A serine on a strand of the target, a CpXC domain-containing protein from Clostridia, offered its backbone to the binder for hydrogen bonding. The binder, a nanobody, paired its CDR3 loop with that serine, while CDR2 rested against a helical patch. Every structure and every change in binding described here was computed, not measured.

Target sequence: MSEKVKRNITCPKCGNVKETTLLCSVNASSFNEAHKQIFDDTFFEWTCEKCGETRQLLHPLLYNDIKNRTMIYYIPNVDRRQLVDDRLEAEFPELTDVKKRVVPTINALKEKLYIFDLGLNDMAVELTKLAVAELVTKSQKLNVSEGYLSSYDEEANSIGFEFFVGEAGKPFLQSTRLEVYKRSLEIVETYFKDEDNRQGFLTIDRRWAKEALGQYRKLKK

Starting nanobody: QVQLVESGGGSVQAGGSLRLSCAASGKTSKIQYMGWFRQAPGKEREGVAALRVLVGSTYYADSVKGRFTVSLDNAKNTVYLQMNSLKPEDTALYYCAATPPFLFSRLPASLYDYWGQGTQVTVSA

Predicted structure:
């Protein structure tokens, strides 16, 4: 189930107008060109055939990952905790047994794909990332703007993240022991197991993790 | 552990070409990226080119696009940097680097765990 949409795109530099085909949904089962292109930053890349101007052409993408039983809805700059789309649910009734996420940026899309390819629980990853981000904030004396899962290694007993720190967004790698992830997973399975029973697509991010941790602390009183 | 050994540096006139090699050995199976970095006197080490090992995707700094090509020989565990149309500004100590984690940024030196000792490239005007 892959959908193509045709749009007239006007080059912002030279004004050339060309009908362009956009791939707005992907149904992935194995060996997927779209997966490679998303990770290589070429999926959303557009080049004017007349003047060579290259731009990111950001558009919504519904990524159905059949292998991992997940569906990830990339909507540029979306700011919602939950997105219910009655048209999608009517069109795809099998969505009741699938993890559903909405993400606002390409890097968030890449991270969710990476998390689920590794067989990890993204709620547990977000709790772990929050704890590790606190360590980075203290060690660098700068605010952490973003963080993304970059490694998971059972042999090395390590889970690691690429953080972006300070006003310039300098990248900084920080890892921790897998026990931190395992404790986060226990919290999720005990207190947030039913989160995926909610209707529609969920935003599972840093804000979710902060609220989940706050709820957890109240329950431990 | 991963060991990296660079070779192929030297002196060349502006407009010339050089090919650098980086042989990797040790526990290379977990390496996801290999790259080339350079440091000119008085400047910070900067990323030049990187390659995602199993997929073959390549990434370049703007200053070298179209002139430099990074490639991999899997059979020899060797990464190459073909440097064409060399300029005096390309004069630097060139390093090979490798790293296991998946990267969202590819060229910052702080993201790379393993480093070679470097090979000098000198480009005369």
């Amino acid at each position: 189930m892959s959908e193509k949409v045709k749009r007239n795109i006007t080059c912002p530099k030279c004004g050339n107008v060309k009908e362009t085909t956009l791939l707005c949904s992907v149904n992935a089962s194995s060996f997927n060109e779209a997966h490679k292109q998303i990770f290589d930053d070429t999926f959303f890349e557009w080049t004017c055939e007349k003047c060579g101007e290259t731009r990111q052409l950001l558009h919504p993408l519904l990524y159905n990952d059949i292998k991992n039983r997940t569906m990830i809805y990339y909507i540029p700059n979306v700011d919602r905790r939950q997105l219910v789309d009655d048209r999608l649910e009517a069109e795809f009734p099998e969505l009741t047994d699938v993890k559903k996420r909405v993400v606002p940026t390409i890097n968030a899309l890449k991270e969710k794909l990476y998390i689920f390819d590794l067989g990890l629980n993204d709620m547990a990853v977000e709790l772990t990332k929050l704890a590790v981000a606190e360590l980075v904030t203290k060690s660098q004396k700068l605010n952490v703007s973003e963080g993304y899962l970059s490694s998971y290694d059972e042999e090395a007993n390590s889970i690691g993240f690429e953080f972006f720190v300070g006003e310039a967004g300098k990248p900084f790698l920080q890892s921790t022991r897998l026990e931190v992830y395992k404790r986060s997973l226990e919290i999720v399975e005990t207190y947030f197991k039913d989160e995926d029973n909610r209707q529609g697509f969920l935003t599972i991010d840093r804000r979710w993790a902060k609220e989940a941790l706050g709820q957890y602390r109240k329950l431990k009183k | 552990q991963v060991q990296l050994v660079e070779s192929g540096g030297g002196s060349v006139q502006a407009g010339g070409s050089l090919r650098l090699s980086c042989a990797a050995s040790g526990k290379t199976s977990k390496i996801q990226y290999m790259g080339w970095f350079r440091q000119a006197p008085g400047k910070e080490r900067e990323g030049v080119a990187a390659l995602r090992v199993l997929v073959g995707s390549t990434y370049y700094a703007d200053s070298v696009k179209g002139r430099f090509t990074v490639s991999l020989d899997n059979a020899k565990n060797t990464v190459y940097l073909q440097m064409n149309s060399l300029k005096p500004e390309d004069t630097a100590l060139y390093y090979c680097a490798a790293t296991p984690p998946f990267l969202f940024s590819r060229l910052p030196a702080s993201l790379y765990d393993y480093w070679g000792q470097g090979t000098q490239v000198t480009v005369s005007a």

Residues are numbered sequentially along each chain, not by an antibody scheme. All edits were to the nanobody, and the baseline is the best design at that point.

## Step 1: L54K and L111M

In CDR2, Leu54 had no steady target contact; in CDR3, Leu111 lay against the target's Glu162, Pro171 and Leu173. Bottom line on L54K with L111M: improved predicted binding, and a new baseline.

Lys54 stayed clear of the target, while Met111 kept those partners and also reached Phe172. The longer, flexible methionine may have fitted this patch better, though neither edit was tested alone.

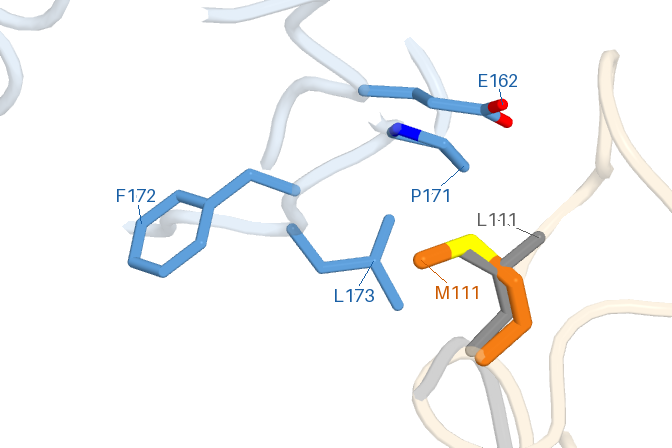
L111M, with the old side chain gray, the new one orange, and target residues Glu162, Pro171, Phe172 and Leu173 blue. Throughout, dashed lines are the polar contacts of just the one model drawn; some don't hold up in repeat predictions, and the text doesn't count them.

## Step 2: K30R and P108S

Lys30 in CDR1 formed salt bridges with the target's Asp153 and Glu155, and Pro108 in CDR3 rested on its Pro171. Here K30R and P108S lowered predicted binding and were dropped.

Arg30 preserved both bridges, but Ser108 only grazed Pro171. Losing proline's nonpolar ring and rigidity seemed the likelier cost.

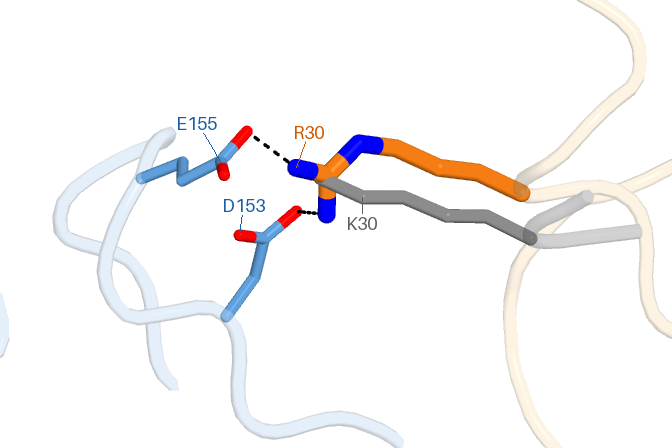
K30R beside the target's Asp153 and Glu155.

## Step 3: V55I, F102P, R106Q and M111L

Val55 in CDR2 touched the target's Lys36. In CDR3, Phe102 contacted target Phe39, Tyr114 and Ser150, pairing backbones with the serine; Arg106 bridged to target Asp41 near the like-charged Lys110; and Met111 covered the Pro171 patch. The model suggested that these edits left affinity far lower than before.

No reliable pose emerged. I suspect F102P, since proline lacks the amide hydrogen that backbone pairing can require, but the other edits could have contributed.

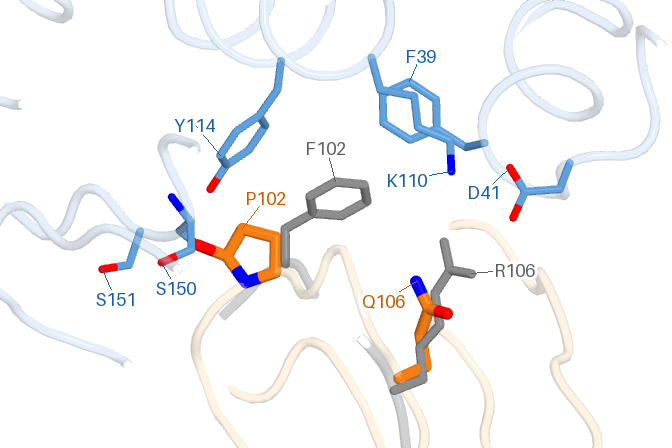
F102P and R106Q with target Phe39, Asp41, Lys110, Tyr114 and Ser150.

## Step 4: F102L, F104W and M111L

Phe102 sat at the target's Ser150 and Met111 at its Pro171. Between them in CDR3, Phe104 nestled among target Asn107, Lys110, Tyr148 and Glu162. Bottom line on this trio: predicted binding essentially unaffected, baseline unchanged.

Trp104 added contact with target Glu111 and hydrogen bonds to Ser150 and the Leu149 backbone. Leu102 gave up Phe39 and Leu111 gave up Phe172, so gains and losses may have cancelled.

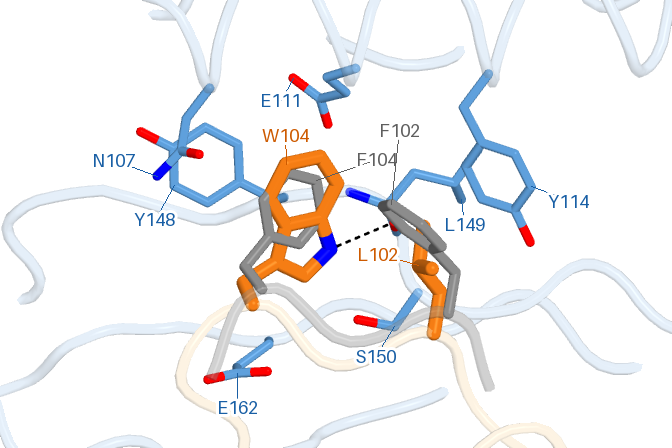
F104W and F102L near target Tyr114, Tyr148, Leu149 and Ser150.

## Step 5: F104W

This edit alone enlarged the ring lying between the target's Asn107, Lys110, Tyr148 and Glu162. Here F104W kept predicted binding steady and was not retained.

The indole again reached Glu111 and hydrogen-bonded to the Leu149 backbone, which a phenyl ring cannot do. The pocket apparently accepted either aromatic, with no clear reward for the extra bond.

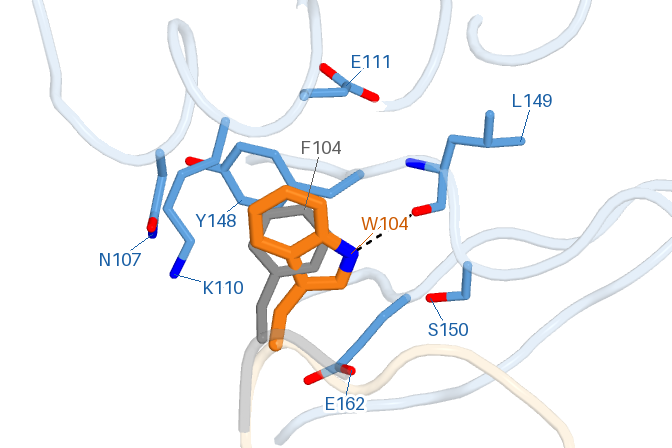
F104W among target Asn107, Lys110, Glu111, Tyr148, Leu149 and Glu162.

## Step 6: F102I

Phe102 spanned the target's Phe39, Tyr114 and Ser150. The model suggested that F102I left affinity higher than before, making it the baseline.

Ile102 lost Phe39 but kept Tyr114 and the Ser150 pairing. The nanobody's Tyr59 and Arg106 both gained hydrogen bonds to the Phe39 backbone, so a smaller hydrophobic side chain may have let them settle closer.

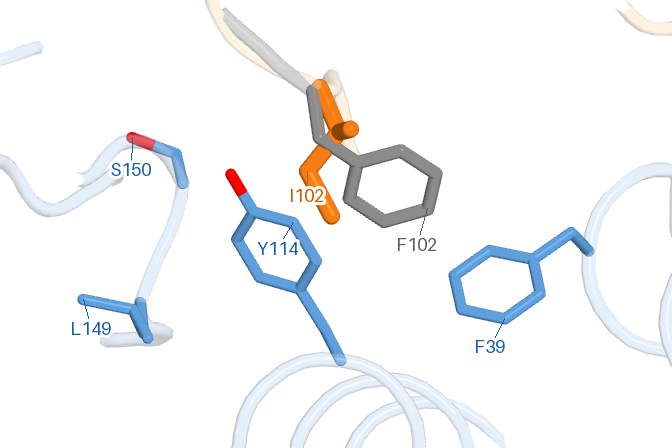
F102I with target Phe39, Tyr114, Leu149 and Ser150.

## Step 7: R52L, S57A and F104W

In CDR2, Arg52 leaned on the target's Phe39 and Ser57 on its Asp40, while Phe104 filled the Tyr148 pocket. Bottom line on these edits: improved predicted binding, and all were carried forward.

Leu52 kept Phe39, Ala57 touched both Phe39 and Asp40, and Trp104 added Phe164 and the Leu149 hydrogen bond. The nanobody's Gln32 also gained hydrogen bonds to target Tyr114 and the Ser150 backbone. Since F104W had been neutral alone, a less polar surface against Phe39 plausibly helped, though the credit could not be divided.

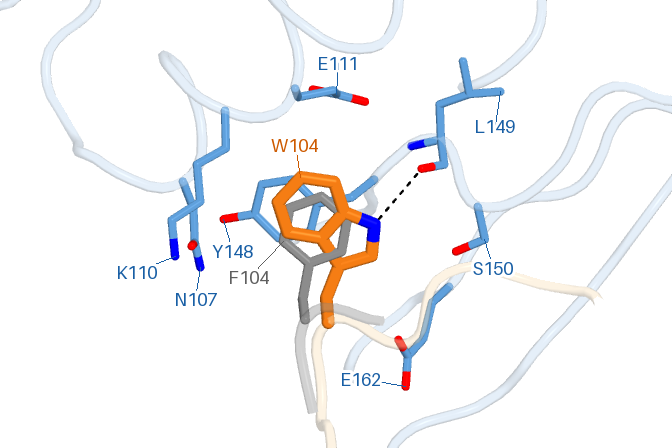
F104W beside target Asn107, Lys110, Tyr148, Leu149 and Glu162.

## Step 8: A57N, L103R and W104V

Ala57 lay against the target's Phe39 and Asp40, Leu103 in CDR3 against its Leu173, and Trp104 in the Tyr148 pocket. Here the edits sharply lowered predicted binding and were discarded.

The complex could not be placed with confidence. Valine probably left the pocket underfilled, while the other edits put polar groups beside nonpolar surfaces.

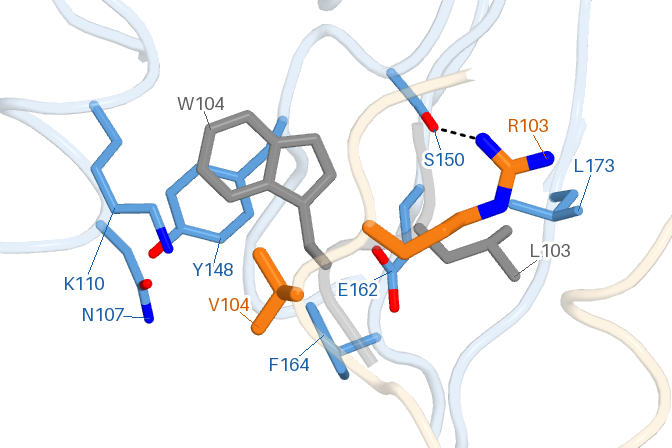
W104V and L103R with target Lys110, Tyr148, Glu162, Phe164 and Leu173.

## Step 9: Y59M and I102L

Tyr59 in CDR2 rested on the target's Phe39 and hydrogen-bonded to its backbone; Ile102 contacted target Tyr114 and Ser150. The model suggested that this pair left affinity much lower than before.

Leu102 reproduced the isoleucine's contacts, but Met59 had no steady partner, and the nanobody's Val55 and Leu103 slipped off Phe39 and Leu173, respectively. Losing the tyrosine's ring and hydroxyl was the more likely cause.

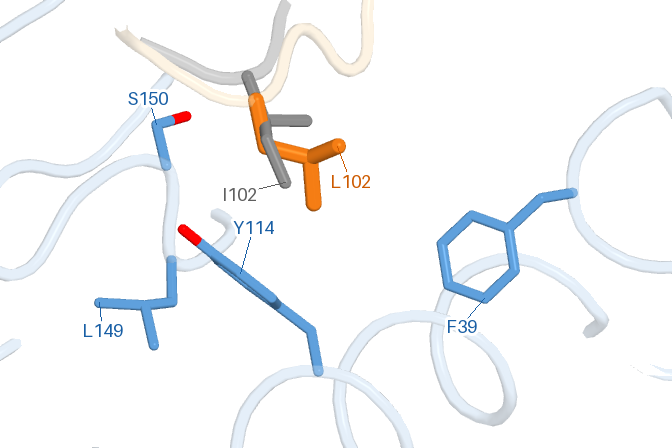
I102L near target Phe39, Tyr114, Leu149 and Ser150.

## Step 10: V55I

Val55 touched the target's His35, Lys36 and Phe39. Bottom line on V55I: predicted binding about the same, so the baseline stood.

Ile55 also reached target Phe31, but this patch seemed already adequately covered by valine.

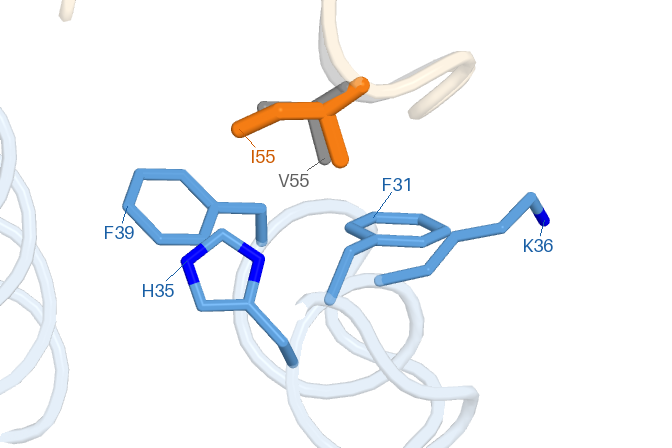
V55I against target Phe31, His35, Lys36 and Phe39.

## Step 11: Y33T, V55I, I102L and M111L

Tyr33 in CDR1 had no steady target contact. Val55 lay on the target's His35 patch, Ile102 on its Tyr114 and Ser150, and Met111 on its Glu162, Pro171 and Leu173. Here the edits raised predicted binding and became the baseline.

Thr33 made no steady contact either, Ile55 lost Lys36, Leu111 lost Glu162, and Leu102 kept the Ser150 pairing. The nanobody's Arg106 also lost its bridge to Asp41. The contacts did not explain the gain.

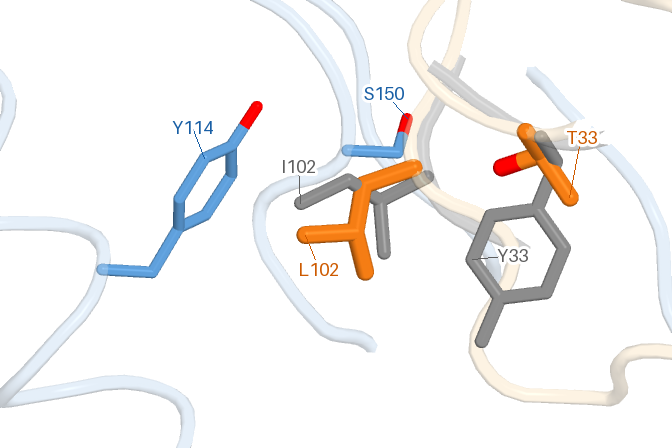
I102L and Y33T, shown with target Tyr114 and Ser150.

## Step 12: L103H and S105N

Leu103 touched the target's Leu173. Ser105, also in CDR3, fitted against target Phe164 and Pro171 and hydrogen-bonded to Glu162 through both backbone and hydroxyl. The model suggested that these edits left affinity far below the baseline's.

His103 kept Leu173 and gained a bond to Glu162, but Asn105 lost the side-chain bond and Pro171. Serine's small hydroxyl probably suited this spot better, although histidine may also have been too polar beside Leu173.

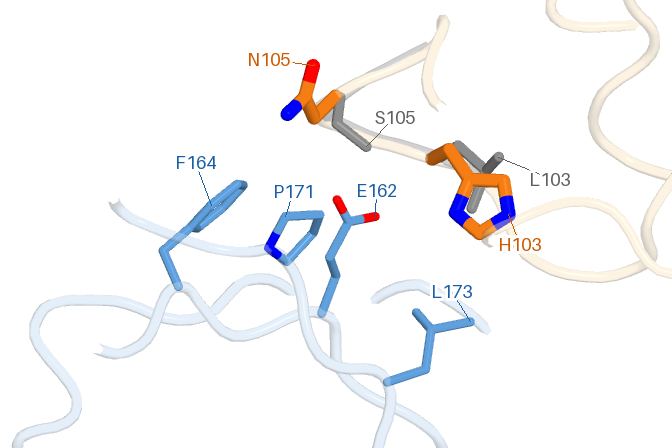
S105N and L103H with target Glu162, Phe164, Pro171 and Leu173.

## Step 13: L52T, P101N and R106N

Leu52 now only brushed the target's Phe39, Pro101 in CDR3 lay on its Ser150 and Leu173, and Arg106 bonded to the Phe39 backbone, close to target Lys110. Bottom line on this set: little change in predicted binding, and nothing retained.

Thr52 and Asn106 had no steady contacts, while Asn101 added hydrogen bonds to Ser150 and Ser151. Those bonds, and relief of the repulsion from Lys110, may have offset the losses.

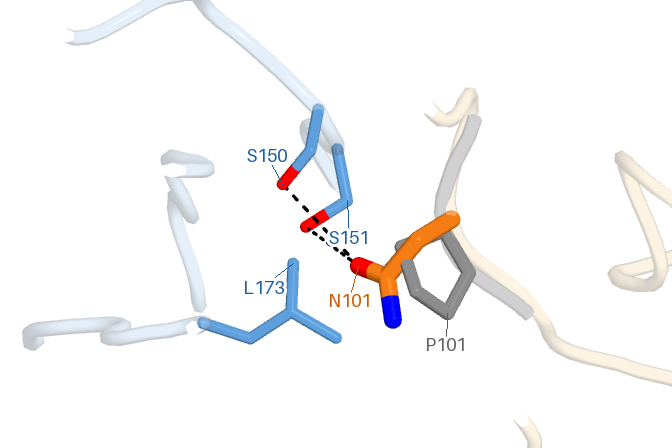
P101N beside target Ser150, Ser151 and Leu173.

## Step 14: L52F, L102I, S105G and L111Y

Leu52 grazed the target's Phe39, Leu102 contacted its Tyr114 and Ser150, Ser105 held its Glu162, and Leu111 covered its Pro171 and Leu173. Here the edits greatly lowered predicted binding and were set aside.

Phe52 engaged Phe39, Ile102 kept the backbone pairing, and Tyr111 bonded to the Pro171 backbone. Gly105, however, retained only its backbone bond to Glu162. That pointed again to the serine's side chain, without isolating it.

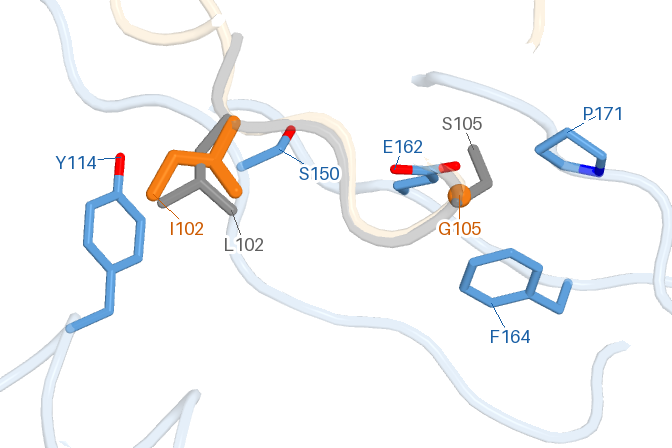
L102I and S105G with target Tyr114, Ser150, Glu162, Phe164 and Pro171.

## Step 15: P101G, L102F, L103I and L111Y

Pro101, Leu102 and Leu103 ran across the target's Tyr114, Ser150 and Leu173, with Leu111 on its Pro171 and Leu173. The model suggested that these edits left affinity much weaker than before.

Phe102 reached Phe39 and Tyr111 bonded to the Pro171 and Phe172 backbones, but Gly101 and Ile103 both lost Leu173, and the nanobody's Pro108 left Pro171. A looser loop and an uncovered Leu173 could explain the drop, as could tyrosine's bulk.

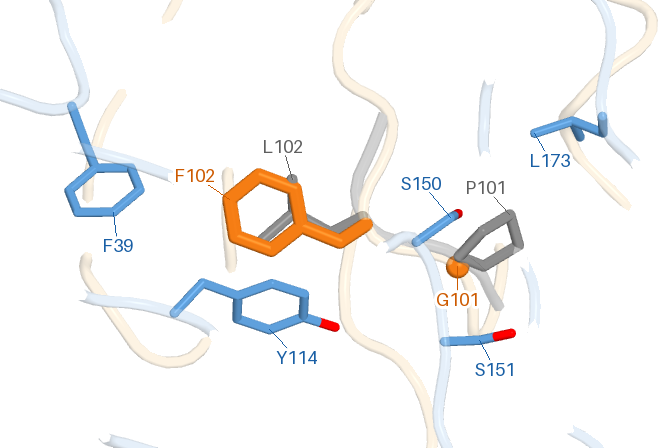
L102F and P101G near target Phe39, Tyr114, Ser150 and Leu173.

## Step 16: P101K and W104F

Pro101 touched the target's Ser150 and Leu173, and Trp104 occupied the Tyr148 pocket. Bottom line on P101K with W104F: predicted binding roughly unaffected, baseline unchanged.

Lys101 kept Leu173, presumably through its aliphatic stem. Phe104 lost the Leu149 bond but held most of the pocket, again suggesting that either aromatic would serve.

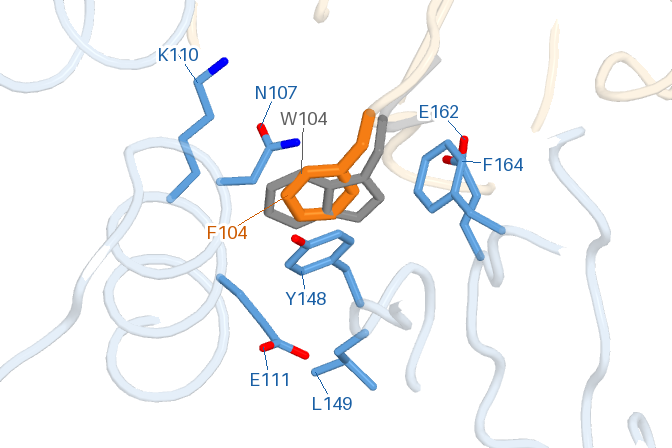
W104F among target Asn107, Lys110, Glu111, Tyr148 and Leu149.

## Step 17: T58H and L102T

Thr58 in CDR2 skimmed the target's Asp40, and Leu102 lay against its Tyr114 and Ser150. Here T58H and L102T lowered predicted binding and were not kept.

His58 gained a backbone bond to Asp40. Thr102 traded nonpolar contact with Tyr114 for a hydrogen bond, and the nanobody's Gln32 lost its bonds to Tyr114 and Ser150. The hydroxyl may have competed with that glutamine.

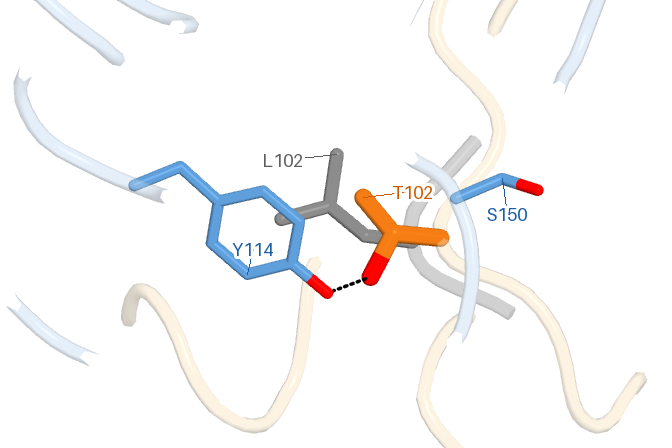
L102T beside target Tyr114 and Ser150.

## What this target wants

The best design came from step 11 and was predicted to bind far better than the start, with a confidently modelled interface. It carried Y33T, R52L, L54K, V55I, S57A, F102L and F104W.

Final nanobody: QVQLVESGGGSVQAGGSLRLSCAASGKTSKIQTMGWFRQAPGKEREGVAALLVKIGATYYADSVKGRFTVSLDNAKNTVYLQMNSLKPEDTALYYCAATPPLLWSRLPASLYDYWGQGTQVTVSA

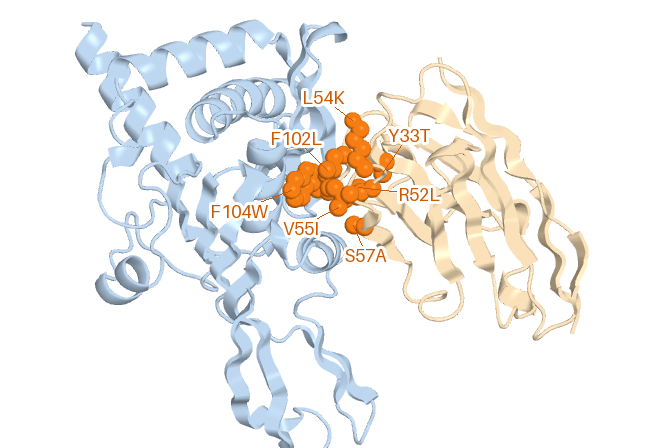
The whole final complex, with the target pale blue, the nanobody pale orange, and side chains that differ from the start as orange spheres.

The predictions favored a CDR3 with leucine or isoleucine at 102, against the target's Tyr114 and paired with its Ser150 backbone; tryptophan or phenylalanine at 104, in the Tyr148 pocket; and serine at 105, holding Glu162. Leu103, Pro108 and leucine or methionine at 111 suited the target's Pro171 and Leu173 surface, while 101 and 106 seemed more forgiving. Outside CDR3, the favored design had Lys30 facing the target's acidic pair, Gln32 bonding to its Tyr114, and nonpolar residues at 55 and 57 over its Phe39. Tyr59 looked worth keeping, though it was not a steady contact in the final model.

The predictions disfavored designs with proline or threonine at 102, valine at 104, glycine at 101, tyrosine at 111, or replacements at 59, 103, 105 or 108. All of these came in combined edits, so individual blame remained uncertain. Extra hydrogen bonds did not reliably improve predicted binding, especially when they came at the expense of nonpolar contact.